Q: The target is a bacterial DUF1844 domain-containing protein: MAQQQHTDQALFTALLFSLHAAGMQQLGKIMNPLTGEVERDLEQAQATIEMLEMIKRKTAGNLVENENKLLARLLYELQMNYVEEAGKDQKSGTDPTSSGTTTSDTAQDKT

The starting binder is a nanobody, numbered sequentially along its chain: QVQLQESGGGLVQAGGSLRLSCAASGNTDGFLFRGWYRQAPGKEREFVAAIFSSGILLYADSVKGRFTISRDNAKNTVYLQMNSLKPEDTAVYYCASLSPSYWGQGTQVTVSS

This is the structural model for those sequences.
């Protein structure tokens, strides 16, 4: 029992760090080792975050304290980096305020 | 296809409060998060707050403790309650969803000293 619990903790930790590293690479925070470049794929990053959120739900009540803390910390880091990177995607040409293109300007006047 | 519309901006004195709303048309069930960004003149757009599909809430450090994000799924609307407003909160506030397919047009918030 103690031996298997130690092994499971190590495997679970390795899984979490592997997903976190994949997410950070997909967010452009870690260089892609195959291309040598920093590349972003926010759709893949979203999928990675959703996998970790699913893991959190399915393991609820079954993790030791250190596993809970690690999962929460790694998920928070990915989520924070994701929202920051998502904000940058609109900067260079699709920002509605910079292009002059509008679809619903009159709705703001009603408040 | 989803459209987002902000409302609730305006002029307020420092220390005051405003509540922003972001109504969505269309199905938002597949979105990872819905959230708020802001952009002051001459500055880059910055993250303010988000609510993830899981219910987890995130805040930028500069607004933590003063702003609260919430949602009403029946109205397909996300809210940003802004308390203890400061002049540095002056910006156009945008709501956004999903990486980053949908943005609102923005609502101006001006905080006078």

A: All structures and mutation effects here come from computational predictions, not measurements.

Q: The binder's Pro100, in CDR3, makes no steady contact with the target. How does P100L change affinity?

A: It probably lowers it, so the starting design remains the incumbent. The variant cannot be placed reliably on the target. The contacts don't explain why.

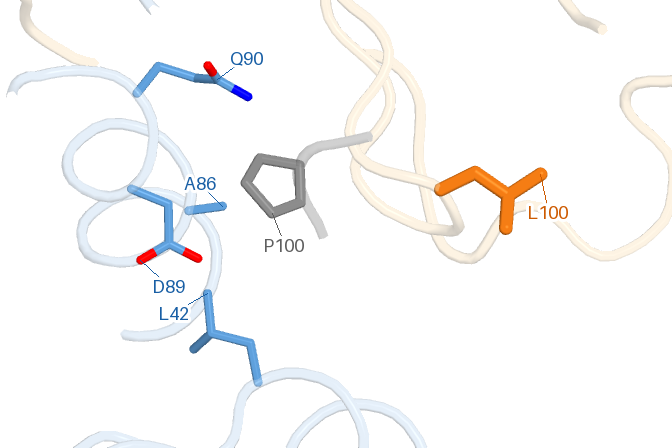
P100L is overlaid on the earlier pose, with the old side chain gray, the new one orange, and target Leu42, Ala86, Asp89 and Gln90 blue. Only one of the repeated predictions is pictured each time, with dashes for its possible hydrogen bonds; the text goes by what most predictions agree on, which may be fewer bonds.

Q: Leu32 in CDR1 rests against the target's Gln46, Ile49 and Tyr82. Does L32V make the association less stable?

A: Yes, it is predicted to be less stable, and the incumbent stays. No dependable binding arrangement emerges. Valine is shorter and branches closer to the backbone, so it may fail to reach the surface that leucine covers.

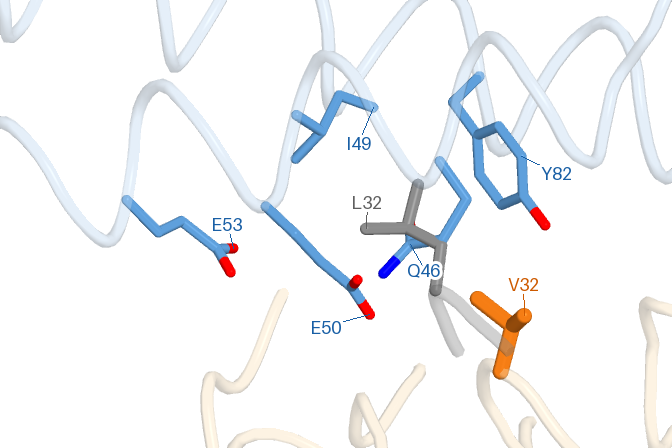
L32V is shown with target Gln46, Ile49, Glu50, Glu53 and Tyr82.

Q: Back at the binder's Pro100, with no regular partner on the target, does the P100N variant hold on as well as before?

A: Yes, about as well in the prediction, so the incumbent is kept. Asparagine forms no lasting contact either. Proline's rigid ring therefore seems dispensable, and leucine's trouble may lie in its greasy side chain.

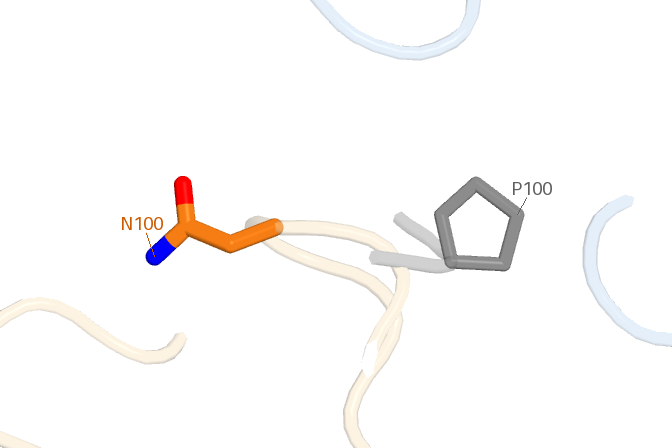
P100N is shown with the old binder overlaid on the new pose.

Q: Leu98 in CDR3 only grazes the target's Gln46 and Tyr82. Does L98F weaken or strengthen the binder's grip?

A: It strengthens the predicted grip, and this design becomes the incumbent. The binder shifts, and its Phe98 settles against target Ala86. Alanine's small side chain leaves room on a helix surface, which a broad ring plausibly fills better than leucine does.

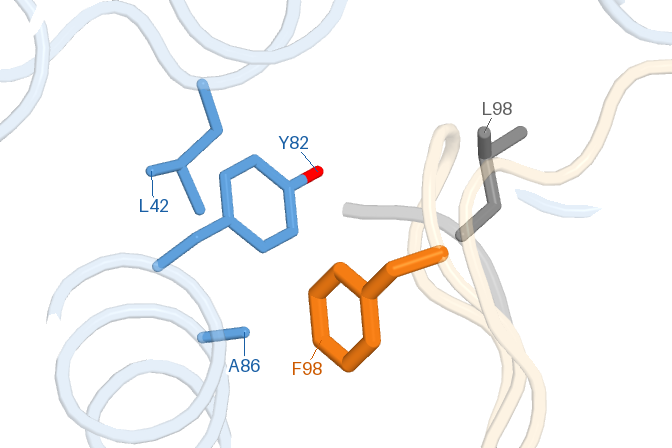
L98F is shown in the new pose with target Leu42, Tyr82 and Ala86.

Q: Leu58 in CDR2 lies against the target's Tyr76, Gln79, Met80 and Val83. What does L58F do to affinity?

A: It probably lowers it, and the mutation is dropped. The binder's placement becomes uncertain. Leucine already fits among neighboring turns of a target helix, so a larger, rigid ring may crowd the site.

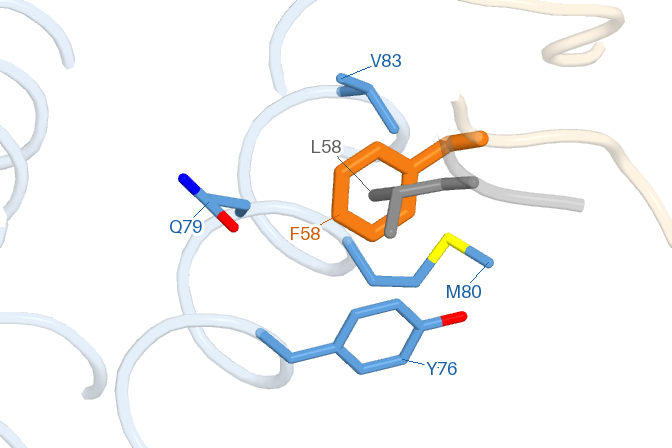
L58F is shown with target Tyr76, Gln79, Met80 and Val83.

Q: The binder still has Leu32 against target Gln46, Ile49 and Tyr82. Does L32F destabilize the association?

A: No, the modelled association becomes more stable, and L32F joins L98F in the incumbent. Phenylalanine keeps those partners and adds target Glu50, while the pose shifts and binder Arg45 leaves target Gln90. Taken with the valine result, this suggests that the patch rewards reach and a broad nonpolar face.

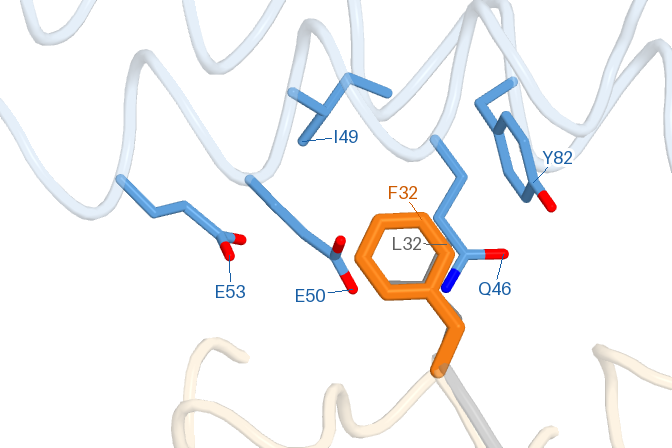
L32F is shown in the new pose with target Gln46, Ile49, Glu50, Glu53 and Tyr82.

Q: Ile56 in CDR2 leans on the target's Gln79. Does the I56D variant still hold on as well?

A: Yes, it is predicted to hold even better, and I56D is carried forward. Aspartate hydrogen-bonds to target Gln79, the pose adjusts, and binder Trp103 comes against target Gln90. A polar partner probably suits glutamine's amide, apparently enough to offset sitting near the target's Glu53, which is also negatively charged.

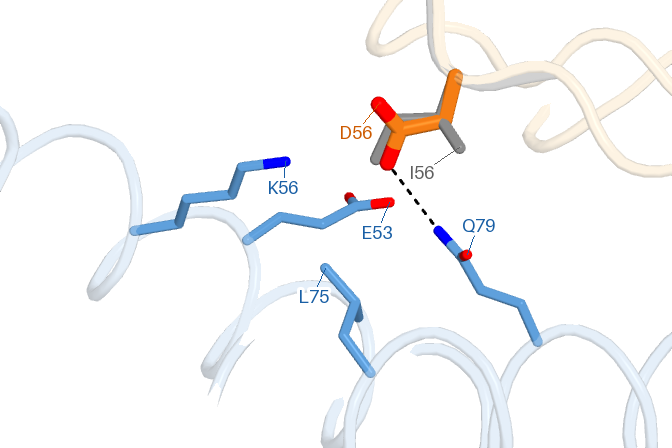
I56D is shown in the new pose with target Glu53, Lys56, Leu75 and Gln79.

Q: The binder's Leu58 still meets target Tyr76, Gln79, Met80 and Val83. Does L58I loosen or tighten the grip?

A: Neither, as the computed grip is essentially unchanged, and the incumbent keeps leucine. Isoleucine loses target Val83 but retains the other partners. The site seems to accept different aliphatic shapes more readily than an aromatic ring.

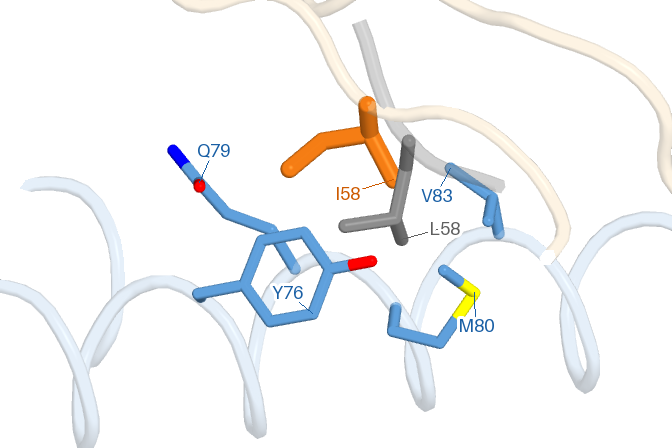
L58I is shown with target Tyr76, Gln79, Met80 and Val83.

Q: Phe33 in CDR1 covers the target's Tyr82, Val83 and Ala86. How does F33P change affinity?

A: It probably lowers it a great deal, so phenylalanine stays. The prediction finds no convincing way to seat this design. Proline removes a large ring from a hydrophobic patch, and also restricts the backbone and eliminates its amide hydrogen. Lost packing and a distorted loop could both contribute.

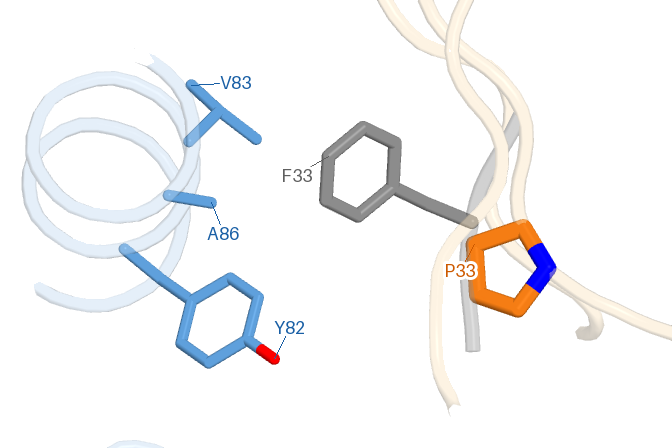
F33P is overlaid on the earlier pose with target Tyr82, Val83 and Ala86.

Q: Asp29 in CDR1 has no consistent contact with the target. Does D29S make the association less stable?

A: No, predicted stability is about the same, and the incumbent stands. The pose moves, but serine finds no steady partner either. The negative charge appears unnecessary here.

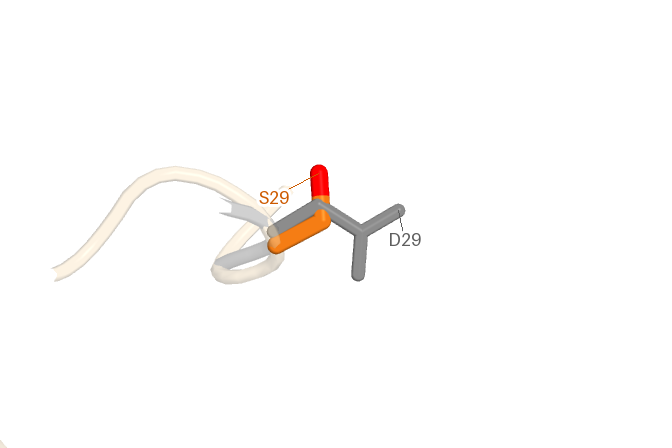
D29S is shown with the old binder overlaid on the new pose.

Q: The binder's Asp56 hydrogen-bonds to target Gln79 and sits near target Glu53. Does the D56F variant hold on as well as the incumbent?

A: No, it is expected to hold far less well, and aspartate is retained. The ring rests on target Gln79 without the hydrogen bond, and binder Arg45 loses its hydrogen bond to the backbone of target Gly87. As with isoleucine, nonpolar contact seems a poor substitute for a polar interaction, even though it removes the like-charge pairing.

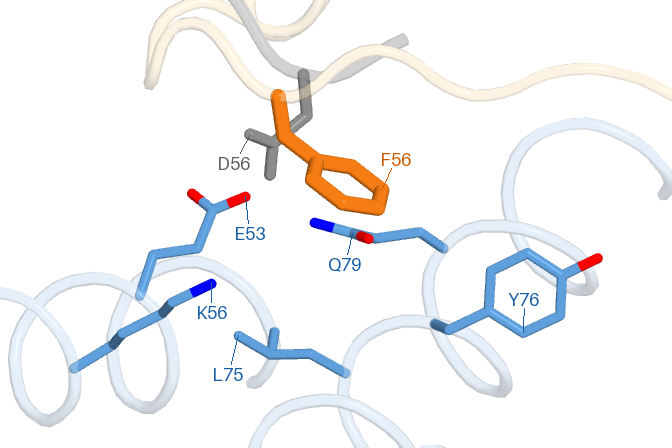
D56F is shown with target Glu53, Lys56, Leu75, Tyr76 and Gln79.

Q: Asn27 in CDR1 doesn't steadily engage the target. Does N27S weaken or strengthen the grip?

A: Neither, according to the prediction, so the incumbent is unchanged. Serine also lacks a steady contact. The hydrogen bond from binder Arg45 to target Gly87 disappears here too, which suggests that its loss alone doesn't account for the D56F result.

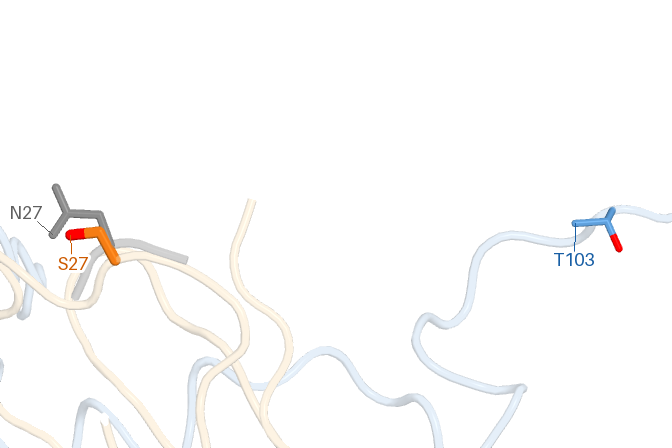
N27S is shown with target Thr103.

Q: The binder's Phe32 spans target Gln46, Ile49, Glu50 and Tyr82. How does reverting it with F32L change affinity?

A: It probably lowers it sharply, and the incumbent keeps phenylalanine. The binder moves so that leucine meets target Ala21 instead, while binder Leu58 loses target Val83 and binder Trp103 loses target Gln90. Leucine does occupy the original patch in the starting design, so the mutations adopted since may make the pose more dependent on the ring.

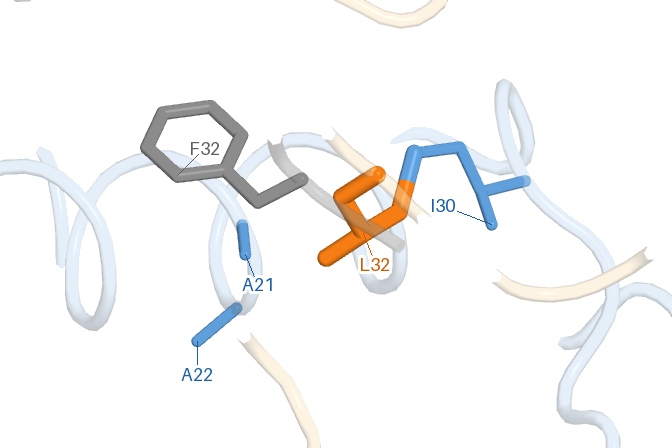
F32L is shown in the new pose with target Ala21, Ala22 and Ile30.

Q: Ser54 in CDR2 sits against the target's Glu53. Does S54G destabilize the association?

A: Yes, the modelled association is less stable, so serine stays. Glycine only brushes target Glu53. In the shifted pose, binder Phe52 gains target Tyr82, but the binder's Phe33, Arg45 and Phe47 lose target Ala86, Gly87 and Met80, respectively. Removing the side chain and loosening the loop may unsettle distant parts of the interface.

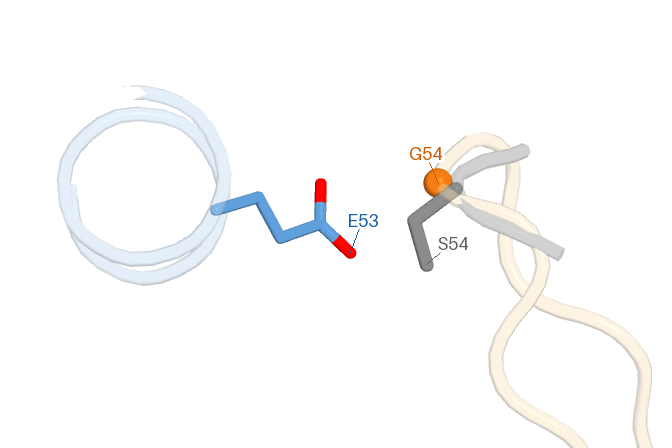
S54G is shown in the new pose with target Glu53.

Q: Returning to the binder's Asp29, which lacks a steady target partner, does the D29V variant hold on as well?

A: No, it is predicted to hold less well and is set aside. Valine makes no lasting contact, but the pose changes and binder Phe33 comes off target Ala86. Since serine is tolerated, the cause may be valine's branched, nonpolar side chain altering the loop, rather than the missing charge.

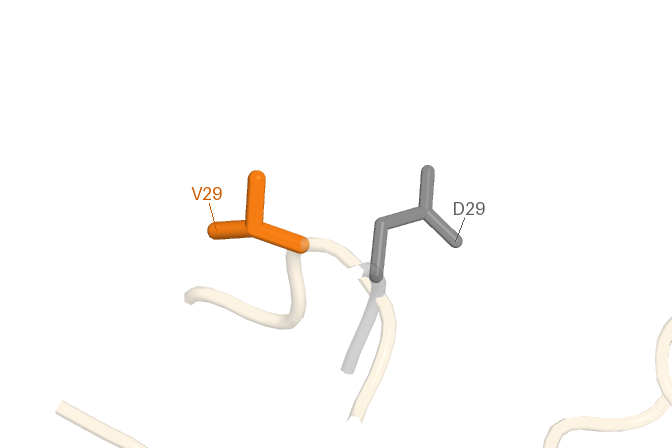
D29V is shown with the old binder overlaid on the new pose.

Q: Leu58 in CDR2 contacts target Tyr76, Gln79, Met80 and Val83, while Ser99 in CDR3 just skims target Gln46 and Tyr82. Do L58V and S99P together weaken or strengthen the grip?

A: They strengthen the predicted grip, and both enter the incumbent. Valine keeps leucine's partners except target Val83, and proline nestles against target Gln46. The backbone of binder Tyr59 gains a hydrogen bond to target Tyr76, and binder Ser101 gains one to the backbone of target Asp89. Valine may allow a closer approach and proline may stiffen CDR3, but neither appears alone, so neither can take the credit.

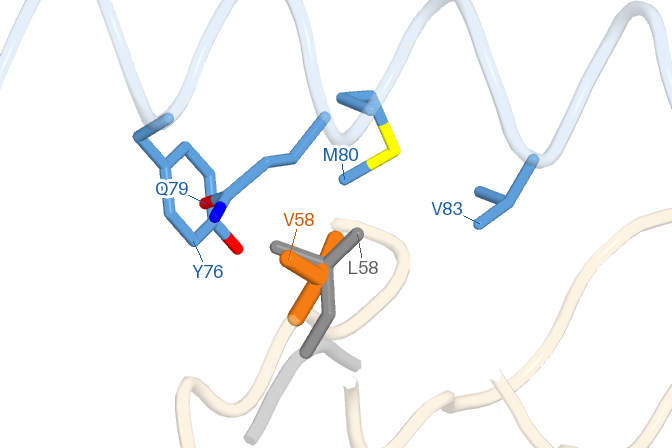
L58V is shown with target Tyr76, Gln79, Met80 and Val83.

Q: Which design is best overall?

A: The one carrying L32F, I56D, L58V, L98F and S99P. It has a confidently modelled interface and is predicted to bind far better than the starting design. Its sequence is: QVQLQESGGGLVQAGGSLRLSCAASGNTDGFFFRGWYRQAPGKEREFVAAIFSSGDLVYADSVKGRFTISRDNAKNTVYLQMNSLKPEDTAVYYCASFPPSYWGQGTQVTVSS

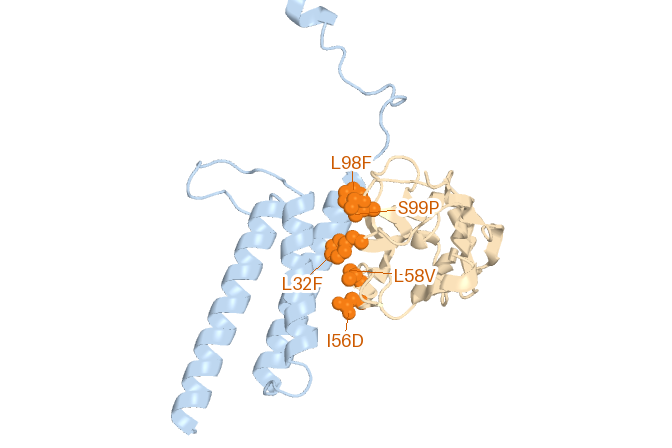
The final complex is shown with the target pale blue, the binder pale orange, and side chains that differ from the start as orange spheres.

Q: What does this target want from a binder?

A: The predictions favor aromatic rings laid across its helices. Binder Phe32 covers target Gln46, Ile49, Glu50 and Tyr82, while binder Phe33 and Phe98 share target Tyr82 and Ala86, with Phe98 also reaching target Leu42. The binder's Tyr37, Phe47 and Phe52 gather around target Val83, and its Trp103 meets target Gly87 and Gln90, although no mutation tests these positions.

In CDR2, the predictions favor smaller side chains. In the final design, binder Ser54 hydrogen-bonds to target Glu53, and binder Asp56 hydrogen-bonds to target Gln79 and forms a salt bridge with target Lys56. Binder position 58 suits a branched aliphatic residue, with the best result coming from valine paired with proline at 99.

On the binder, they disfavor shrinking the side chain at 32, proline at 33, glycine at 54, and phenylalanine at 56 or 58. Positions 27, 29 and 100 accept small polar replacements, but valine at 29 and leucine at 100 lower predicted affinity, so even positions without steady target contacts call for care with hydrophobic residues.